# Engineering an antibody Fv against Arabidopsis DJ1C

The target is protein DJ-1 homolog C (DJ1C) from Arabidopsis thaliana.

Target sequence (residues named without a prefix): KKVLVPIGYGTEEIEAVVLVDVLRRAGADVTVASVEQKLEVEGSSGTRLLADVLISKCADQVYDLVALPGGMPGAVRLRDCEILEKIMKRQAEDKRLYGAISMAPAITLLPWGLLTRKRTTGHPAFFGKLPTFWAVKTNIQISGELTTSRGPGTSFQFALSLAEQLF

Starting Fv (heavy chain H: and light chain L:, each numbered sequentially): VH: EVQLVQSGAEVKKPGASVKVSCKASGYTFTDYYIHWVRQAPGQGLEWIGGINPDSGYTTYRRKFQGRVTMTADTSTSTVYMELSSLRSEDTAVYYCARDYYEGFDYWGQGTLVTVSS VL: DVQVTQSPSSLSASVGDRVTITCRSSQSLVYSEGNTYLSWYLHKPGKAPQLLIYEVSNRFSGVPDRFSGSGSGTDFTLTISSLQPEDFATYYCMQSTYFPYTFGQGTKVEIK

A model of the two together, with the target as the first chain:
């Protein structure tokens, strides 16, 4: 099972690392991709993360799962990556799994139009920005091919849910 | 104390429109969704649709799509429901209700809309 | 659309009786990994509906403990353990797991 975890400047370290660690331990082939110009990115709390590849190497790959960590400005950096937007829109169109935690649902997925008619949870500070009656307060929310979660404190639950759905 | 206070009864002719207001107080207006539910004489409760007052996003039951518009005014903590092209079967008591996953916990007092020729 | 059907449509009962009302949905109301958004309302003529039970079995604040809810999947029950004079009303279940939200047709509880 192939998984993409994109990261950028200001990505939330707990959310990113837990995703990668849990999914790799479950047996997934996880690629960590930088949306920046270099492999090393600084997370939202100052931790230096080293990606496996630049996102440009992922443009034509097919993933069984694409999972987005949150963080500020990390979620904005992901939102503004045109290659990642194309990957995610293709993921959703083909009804393949994708996920977003914390700020990513409201900041990254919403502008891409990927929350339309999807029951969604997210970071408490951005909860009011989620689409109307599809916003929920559960720790994990699965809505078809989309899985969302609330923040660093739910990162393990999020990653485990995605692993279960993959296998 | 949570309160939802609705505008008064309306009498309309077929083909007209009605706009019912629902003023919220006692809580943070943008933290909760507002739904509209009606009850025609001798009938049960019917969900019409709802609005997220923070974002302005709406969802409507299909039979009302194209005839109903819900809006929110955060400066006055008021939600509006406008129903156009009225028919006699739209005669009902219209309720607004607050929702935050616990069901519809607080309701307005209801607004009777009568559509008669 | 999810259809929700109540049984019975009406019943006659005396103060002190145990009353049971059922609600059946046309498909499972379990959303994803657990949440079931089924609620029960009490409605008296001339008044707004009142929330009794949310998420199958949780009693709303201020609701007497003689009211209880149970069930799972497609079958749900509201129970009033000892009917009181103020409980003569029409009761509705509502599913809010899927849009459009739908109510049962109502169960009128009348004095015998």
């Amino acid at each position: 099972k192939k998984v993409l975890v994109p990261i950028g400047y200001g990505t939330e370290e707990i959310e990113a690392v837990v995703l990668v660690d849990v999914l790799r331990r479950a047996g997934a082939d996880v690629t960590v991709a930088s949306v920046e110009q270099k492999l090393e990115v600084e997370g939202s709390s100052g931790t230096r993360l080293l990606a496996d590849v630049l996102i440009s190497k992922c443009a034509d790959q097919v993933y069984d799962l694409v999972a987005l960590p949150g963080g500020m400005p990390g979620a904005v950096r992901l939102r503004d990556c045109e290659i990642l937007e194309k990957i995610m829109k293709r993921q959703a169109e083909d009804k393949r799994l994708y996920g977003a935690i914390s700020m990513a649902p409201a900041i990254t997925l919403l502008p891409w139009g990927l929350l339309t008619r999807k029951r969604t949870t997210g970071h408490p500070a951005f909860f009011g920005k989620l689409p109307t009656f599809w916003a929920v307060k559960t720790n994990i929310q699965i809505s078809g091919e989309l899985t969302t979660s609330r923040g660093p404190g739910t990162s393990f639950q999020f990653a485990l849910s995605l692993a279960e759905q993959l296998f | 104390e949570v309160q939802l206070v609705q505008s008064g009864a309306e009498v309309k002719k077929p083909g007209a429109s009605v706009k019912v207001s629902c003023k919220a107080s006692g809580y943070t207006f943008t933290d909760y969704y507002i739904h509209w539910v009606r009850q025609a004489p001798g009938q049960g409760l019917e969900w019409i649709g709802g609005i997220n007052p923070d974002s302005g996003y709406t969802t409507y039951r299909r039979k009302f799509q194209g005839r109903v518009t819900m809006t929110a005014d955060t400066s006055t903590s008021t939600v509006y429901m406008e129903l156009s092209s009225l028919r006699s079967e739209d005669t009902a008591v219209y309720y607004c209700a607050r929702d935050y996953y616990e069901g519809f916990d607080y309701w307005g007092q209801g607004t009777l809309v009568t559509v008669s020729s | 659309d999810v259809q929700v059907t109540q049984s019975p449509s009406s019943l006659s009962a005396s103060v002190g009786d145990r009353v049971t009302i059922t609600c059946r949905s046309s498909q499972s109301l379990v959303y994803s990994e657990g949440n079931t958004y089924l609620s029960w309302y009490l409605h008296k003529p001339g008044k707004a509906p009142q929330l009794l039970i949310y998420e199958v079995s949780n009693r709303f604040s201020g609701v007497p403990d003689r009211f209880s809810g149970s069930g799972s999947g497609t079958d749900f029950t509201l129970t009033i353990s000892s009917l009181q004079p103020e409980d003569f009303a029409t009761y509705y279940c509502m599913q809010s797991t899927y849009f459009p939200y739908t109510f049962g047709q109502g169960t009128k509880v009348e004095i015998k």

All structures and outcomes here come from computation, so none reflects a measured affinity.

## Mutant 1

The mutations are H:histidine 35 to phenylalanine, H:threonine 58 to serine, H:tyrosine 100 to isoleucine and L:serine 96 to glutamine. The starting Fv cannot be placed reliably on the target, so its contacts are unknown.

Predicted binding stays equally poor. The mutant's placement is also uncertain, and the starting design is retained.

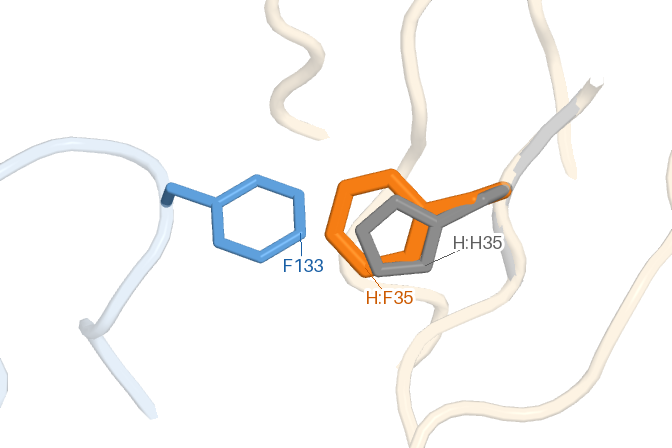
H:histidine 35 to phenylalanine near Phe133, with the old binder overlaid on the new pose, the old side chain gray, the new one orange and the target blue. Dashes in these pictures mark polar contacts in a single prediction; some don't hold up in repeat predictions, and the text doesn't count them.

## Mutant 2

Again without known contacts to begin from, this mutant changes H:aspartate 54 to threonine, H:tyrosine 57 to threonine, H:threonine 58 to serine, L:tyrosine 31 to tryptophan and L:asparagine 35 to tyrosine.

By the score, it is just as poor as the start. No dependable binding mode emerges, and the mutations are dropped.

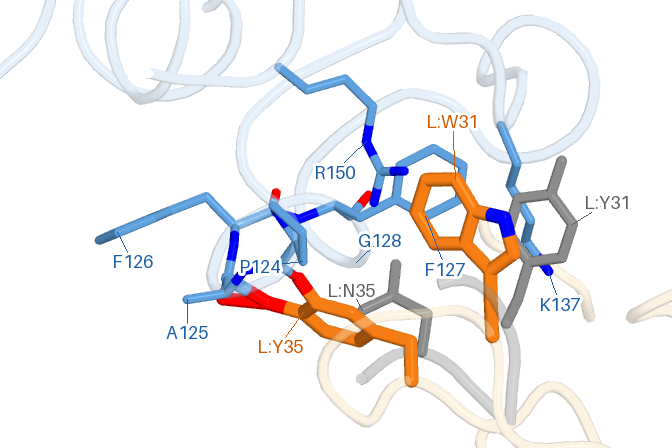
L:tyrosine 31 to tryptophan and L:asparagine 35 to tyrosine near Phe126, Phe127 and Lys137, with the old binder overlaid on the new pose.

## Mutant 3

The still unplaced starting design receives H:threonine 59 to valine, H:phenylalanine 104 to methionine, H:tyrosine 106 to valine, L:serine 96 to tyrosine and L:tyrosine 98 to glutamine.

Predicted affinity is far higher, making this the best design so far. H:Val59 rests against Phe133, while L:Tyr96 lies against Arg117 and hydrogen-bonds to it through its own backbone. The other three make no persistent contact. Replacing threonine's hydroxyl with a methyl plausibly suits an aromatic neighbor, although no mutation is isolated.

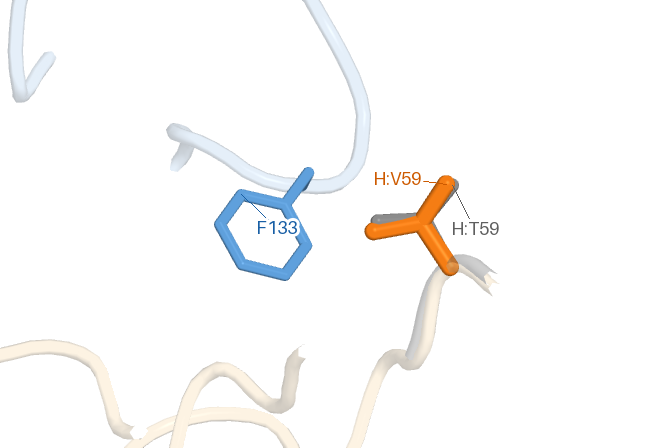
H:threonine 59 to valine beside Phe133, with the old binder overlaid on the new pose.

## Mutant 4

This mutant combines H:tyrosine 57 to asparagine, L:tyrosine 31 to aspartate and L:asparagine 35 to aspartate. Beforehand, H:Tyr57 leans on Thr132, L:Tyr31 grazes Thr116 and L:Asn35 hydrogen-bonds to Lys95.

Predicted affinity hardly moves, and the mutant is set aside. H:Asn57 adds a hydrogen bond to the Thr132 backbone, L:Asp31 sits against Thr116 and L:Asp35 forms a salt bridge with Lys95. However, salt bridges from H:Asp99 to Arg117 and L:Glu55 to Lys95 disappear, perhaps canceling the gains.

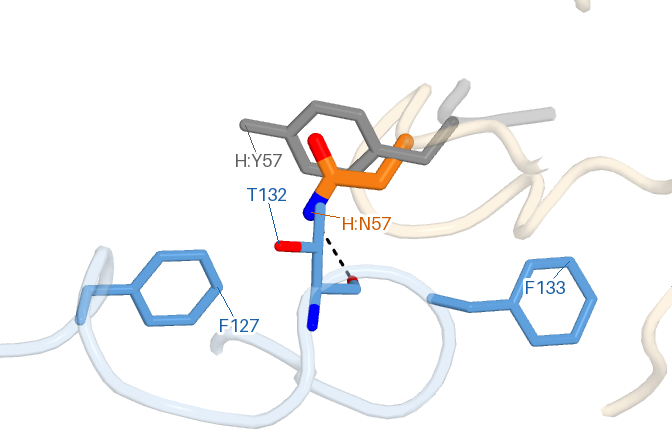
H:tyrosine 57 to asparagine, with Phe127, Thr132 and Phe133.

## Mutant 5

L:glutamate 33 to serine is paired with L:asparagine 35 to aspartate. The glutamate brushes Ala92, Glu93, Leu114, Thr116 and Lys118; the asparagine hydrogen-bonds to Lys95.

The pair is predicted to improve binding and is kept. L:Ser33 and Glu93 share a backbone hydrogen bond, and L:Asp35 forms salt bridges with Lys95 and Lys118, though it also approaches the like-charged Glu145. Moving negative charge from near Glu93 toward the lysines probably helps.

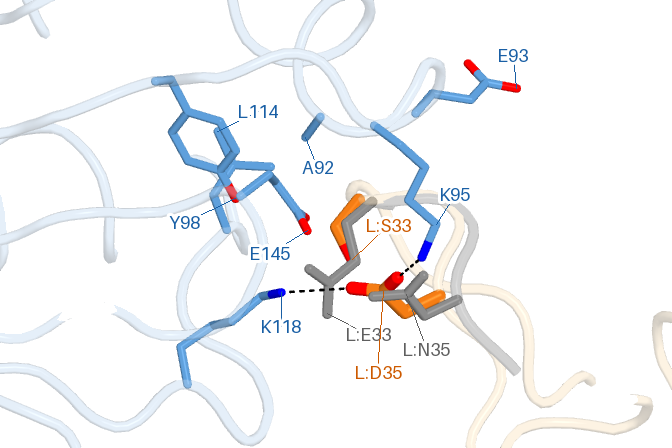
L:glutamate 33 to serine and L:asparagine 35 to aspartate, with Glu93, Lys95, Lys118 and Glu145.

## Mutant 6

The mutations are H:asparagine 52 to histidine, H:tyrosine 100 to glutamine, L:tyrosine 31 to glutamine and L:serine 32 to isoleucine. H:Asn52 hydrogen-bonds to the backbones of Phe133 and Ala135. H:Tyr100 lies against Arg119 and Trp134 and hydrogen-bonds to Arg117, Arg119 and Ser143. L:Ser32 touches Lys89 and Gly113 and bonds to the Trp112 backbone, while L:Tyr31 has no stable partner.

Predicted affinity is far lower, and the mutant is discarded. It can no longer be placed with confidence. Disrupting three hydrogen-bonding residues at once is a likely cause, but their shares cannot be separated.

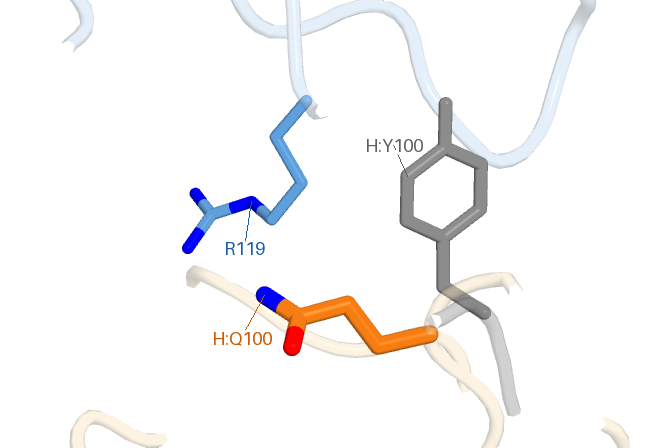
H:tyrosine 100 to glutamine near Arg119, with the old binder overlaid on the new pose.

## Mutant 7

This mutant changes H:serine 55 to threonine, L:tyrosine 31 to aspartate, L:serine 33 to threonine and L:threonine 97 to isoleucine. The first two lack persistent contacts, L:Ser33 bonds to the Glu93 backbone, and L:Thr97 skims Thr116 and Arg117.

It is superior by the score, and all four mutations carry forward. L:Asp31 meets Thr116, and L:Thr33 trades the backbone bond for packing against Ala92 and Leu114. H:Thr55 and L:Ile97 touch the target only lightly. L:Asp35 no longer crowds Glu145, while L:Tyr96 loses its hydrogen bond. Closer packing and less repulsion may explain the net gain.

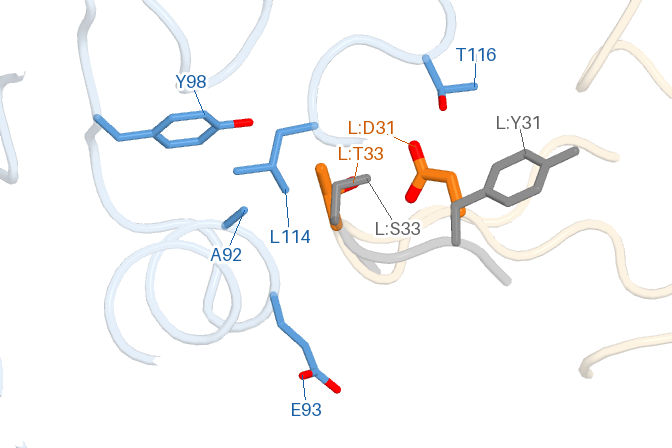
L:serine 33 to threonine and L:tyrosine 31 to aspartate, with Ala92, Glu93, Leu114 and Thr116.

## Mutant 8

H:tyrosine 101 to threonine accompanies L:threonine 33 to serine. The tyrosine grazes Arg117, and L:Thr33 contacts Ala92 and Leu114.

Predicted binding is essentially unchanged, so neither is adopted. H:Thr101 finds no lasting partner. L:Ser33 keeps Ala92 and regains the Glu93 bond, possibly offsetting the loss of Leu114 and of H:Asp54's contacts with Val136 and Lys137.

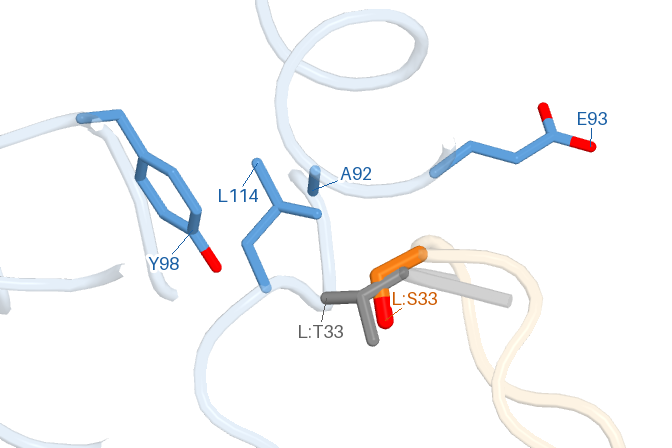
L:threonine 33 to serine, with Ala92, Glu93, Tyr98 and Leu114.

## Mutant 9

Here H:tyrosine 57 to asparagine joins H:tyrosine 101 to threonine. The first ring rests on Thr132 and Phe133; the second just reaches Arg117.

The mutant is level by the score, and the best design so far stands. H:Asn57 exchanges Phe133 packing for a hydrogen bond to the Thr132 backbone, apparently an even trade, and H:Thr101 brushes Gly144. Added contacts elsewhere, with Arg119, Lys137 and Ile142, bring no evident benefit.

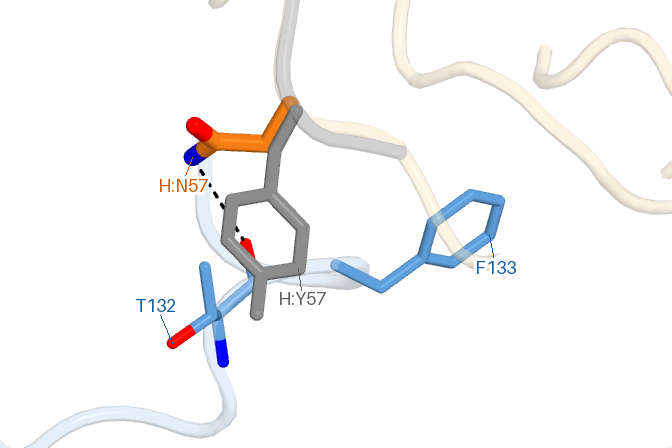
H:tyrosine 57 to asparagine beside Thr132 and Phe133.

## Mutant 10

The mutations are H:tyrosine 57 to threonine, L:aspartate 31 to histidine and L:phenylalanine 99 to methionine. H:Tyr57 contacts Thr132 and Phe133, L:Asp31 contacts Thr116, and L:Phe99 lies against Phe133 and Trp134.

Together they are predicted to impair binding severely and are rejected. All three positions keep their partners, and L:His31 even adds hydrogen bonds to Gly113 and Thr116. However, bonds from H:Tyr33 to Arg119 and H:Tyr100 to Arg117 vanish, and L:Asp35 again nears Glu145. These shifts and the removal of two aromatic rings may contribute, though the contacts do not clearly explain so large a drop.

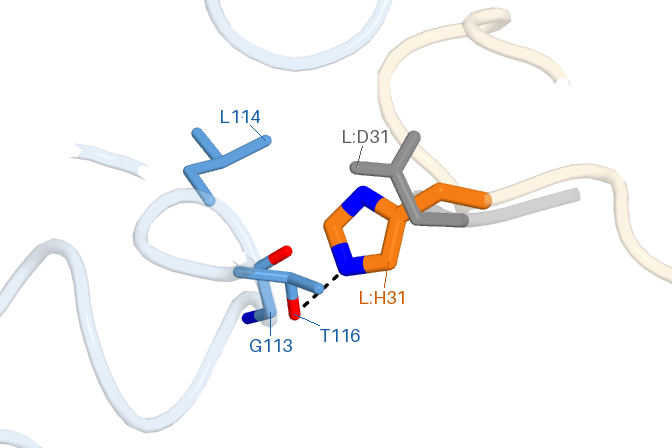
L:aspartate 31 to histidine, with Gly113, Leu114 and Thr116.

## Mutant 11

This mutant combines H:tyrosine 57 to asparagine, H:tyrosine 101 to threonine, H:methionine 104 to phenylalanine and H:valine 106 to tyrosine. H:Tyr57 touches Thr132 and Phe133, H:Tyr101 grazes Arg117, and the others have no regular target contact.

Predicted affinity is slightly higher, and all four are kept. H:Asn57 again bonds to the Thr132 backbone, and H:Thr101 skims Arg117. Only the restored H:Phe104 and H:Tyr106 distinguish this design from mutant 9. Neither engages the target, so their small benefit may come from supporting the loop.

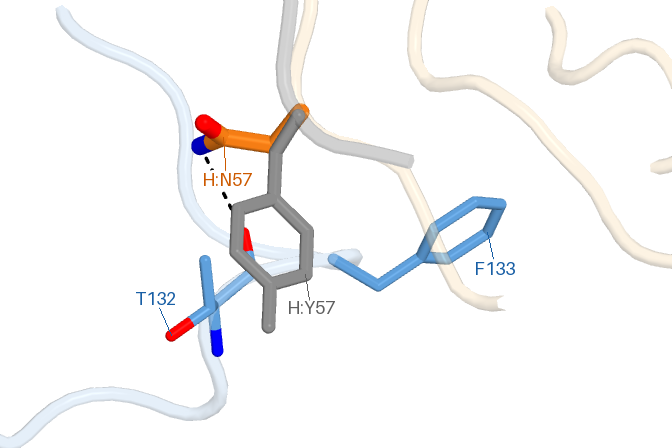
H:tyrosine 57 to asparagine, shown with Thr132 and Phe133.

## Mutant 12

H:phenylalanine 104 to methionine and H:tyrosine 106 to valine are combined with L:threonine 33 to serine. Only the threonine has steady partners, Ala92 and Leu114.

No clear change in binding is predicted, and the mutant is not retained. L:Ser33 keeps only Ala92. Elsewhere, hydrogen bonds to Lys137 and Arg117 appear while one to Arg119 is lost. Any preference at H:104 and H:106 seems weak.

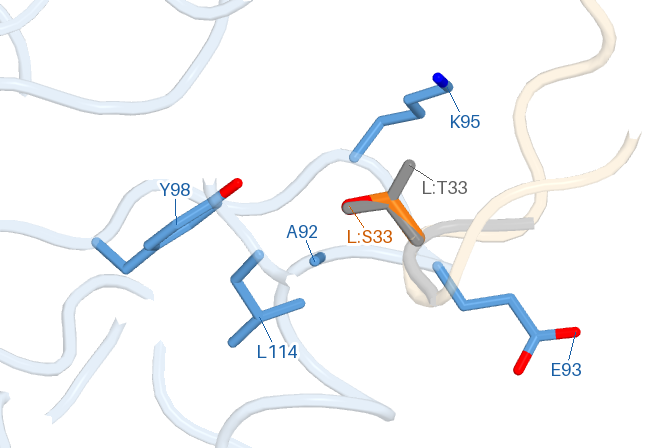
L:threonine 33 to serine, with Ala92, Glu93, Lys95 and Leu114.

## Mutant 13

The sole mutation is L:serine 32 to asparagine. The serine hydrogen-bonds to the Trp112 backbone and sits against Gly113.

This change is predicted to improve binding and enters the best design so far. L:Asn32 preserves both interactions and also packs against Lys89. The credit belongs to one residue, whose longer polar side chain probably covers more surface without sacrificing the hydrogen bond.

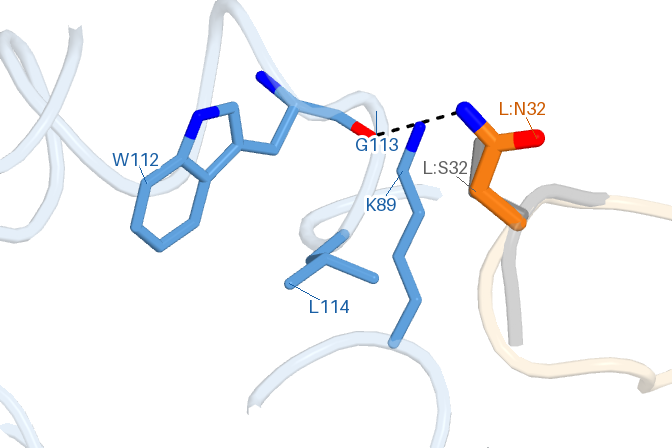
L:serine 32 to asparagine, with Lys89, Trp112, Gly113 and Leu114.

## Mutant 14

H:valine 59 to isoleucine is paired with L:phenylalanine 99 to tryptophan. Both old residues contact Phe133, and L:Phe99 also meets Trp134.

Predicted affinity is about the same, so the pair is left out. The larger side chains keep the same partners, and H:Tyr100 gains a hydrogen bond to Ser143. This aromatic patch seems to tolerate the combined bulk without rewarding it.

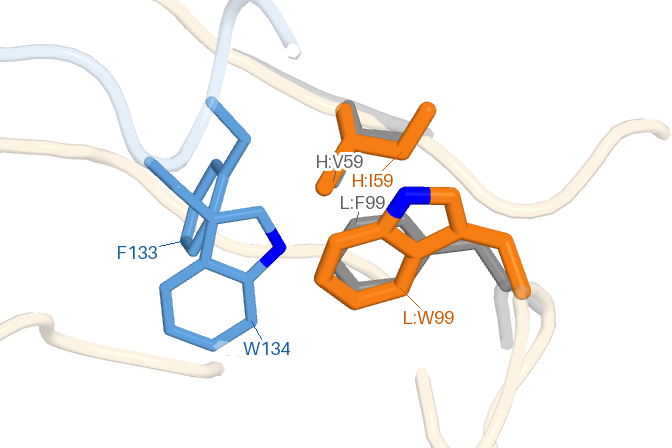
L:phenylalanine 99 to tryptophan and H:valine 59 to isoleucine beside Phe133 and Trp134.

## Mutant 15

The mutations are H:threonine 30 to aspartate and H:valine 59 to isoleucine. The threonine's backbone hydrogen-bonds to Arg119, and the valine rests on Phe133.

By the score this is roughly a tie, and neither is kept. Both contacts persist, as is reasonable for a backbone bond and a conservative substitution. H:Asp31 gains a salt bridge with Arg119, perhaps balanced by the loss of H:Asn57's bond to Thr132 and L:Asn32's contact with Lys89.

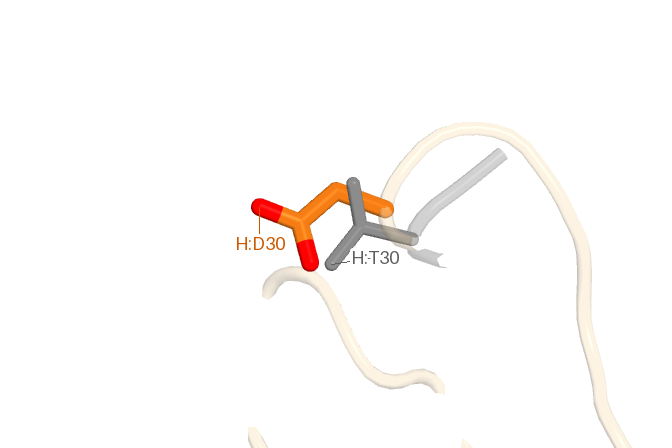
H:threonine 30 to aspartate, with no target residue near enough to draw.

## Mutant 16

This mutant changes only H:histidine 35 to phenylalanine. The histidine lies against Phe133.

The result is slightly inferior by the score, so histidine stays. H:Phe35 also contacts Phe133, and L:Tyr101 gains packing against Trp134, leaving the decline unexplained by the contacts. The smaller, polar histidine ring may fit better within the antibody.

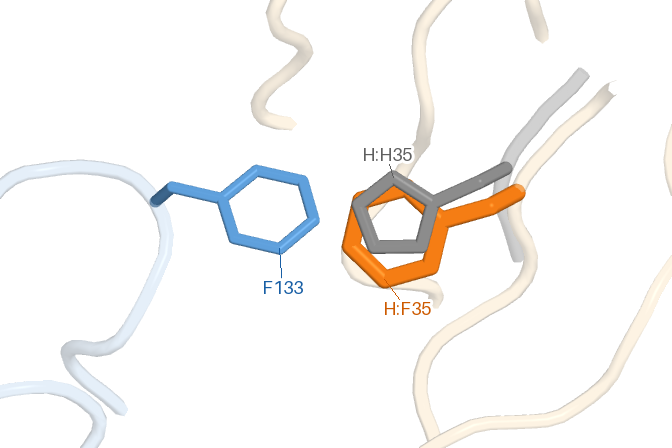
H:histidine 35 to phenylalanine beside Phe133.

## Mutant 17

H:threonine 101 to tyrosine accompanies L:asparagine 32 to serine. The threonine now has no stable contact, whereas the asparagine engages Lys89, Trp112 and Gly113.

Predicted affinity is slightly lower, and both reversions are dropped. H:Tyr101 hydrogen-bonds to Ser143 and the Gly144 backbone, but L:Ser32 loses Lys89. Given mutant 13, removing the asparagine is the likelier cause.

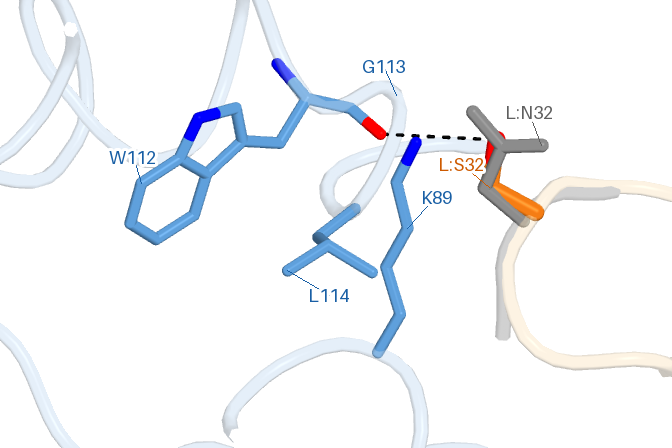
L:asparagine 32 to serine, with Lys89, Trp112, Gly113 and Leu114.

## Mutant 18

The mutations are H:valine 59 to isoleucine and H:threonine 101 to proline. The valine touches Phe133, and the threonine has no consistent partner.

The pair is predicted to improve binding and is kept. H:Ile59 stays on Phe133, and the H:Pro101 backbone hydrogen-bonds to Arg117. H:Tyr100 loses its own backbone bond to Arg117 but gains a bond to Ser143. Since isoleucine brings no net gain in mutants 14 and 15, proline may be helping by restraining the loop, although neither mutation is tested alone.

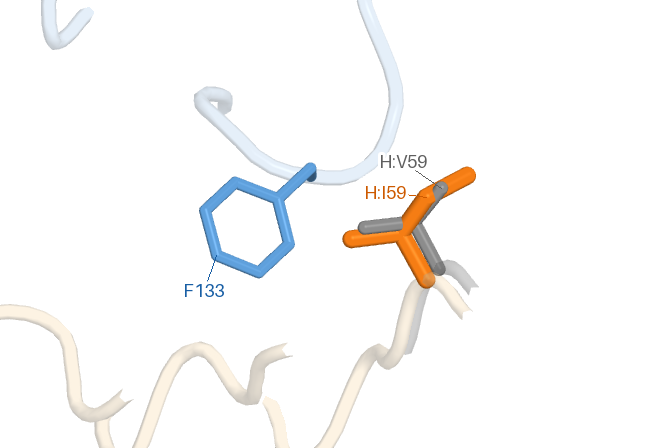
H:valine 59 to isoleucine beside Phe133.

## What the predictions favor

Mutant 18 is the best design overall, with far higher predicted affinity than the start and a confidently modeled interface. It differs from the start by H:Thr55, H:Asn57, H:Ile59, H:Pro101, L:Asp31, L:Asn32, L:Thr33, L:Asp35, L:Tyr96, L:Ile97 and L:Gln98.

Final Fv: VH: EVQLVQSGAEVKKPGASVKVSCKASGYTFTDYYIHWVRQAPGQGLEWIGGINPDTGNTIYRRKFQGRVTMTADTSTSTVYMELSSLRSEDTAVYYCARDYPEGFDYWGQGTLVTVSS VL: DVQVTQSPSSLSASVGDRVTITCRSSQSLVDNTGDTYLSWYLHKPGKAPQLLIYEVSNRFSGVPDRFSGSGSGTDFTLTISSLQPEDFATYYCMQYIQFPYTFGQGTKVEIK

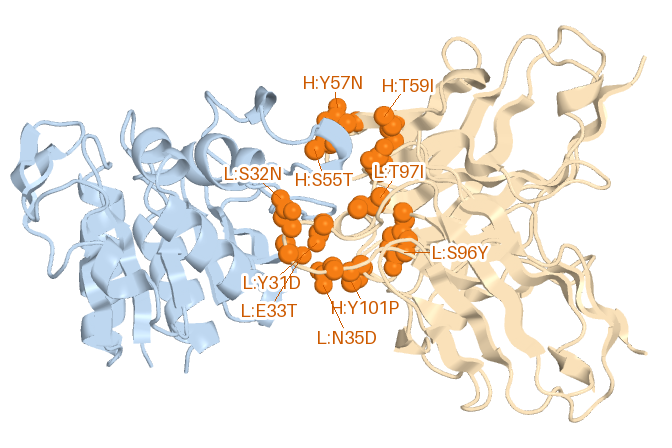
The final complex, with the target pale blue, the binder pale orange and side chains that differ from the start as orange spheres.

Around Phe133 and Trp134, the predictions favor nonpolar and aromatic packing: valine or isoleucine at H:59 and rings at H:33, H:35 and L:99. Beside this patch, the amides of H:Asn52 and H:Asn57 hydrogen-bond to the target backbone.

The target's basic residues are best matched by acids and tyrosines. H:Asp99 pairs with Arg117 and L:Asp35 with Lys95. L:Tyr37, L:Tyr96 and L:Tyr101 surround Arg117, which also bonds to the H:Pro101 backbone, and H:Tyr100 lies against Arg119. Along the surface formed by Lys89, Ala92 and Trp112 through Thr116, compact polar residues at L:31 to L:33 are preferred, with the clearest evidence for L:Asn32.

The predictions argue mildly against phenylalanine at H:35. They argue strongly against two combinations, though no single culprit is identified in either: one replaces the hydrogen-bonding residues at H:52, H:100 and L:32, and the other removes the rings at H:57 and L:99 while placing histidine at L:31. Extra contacts alone do not ensure higher predicted affinity, especially when existing ones are lost elsewhere.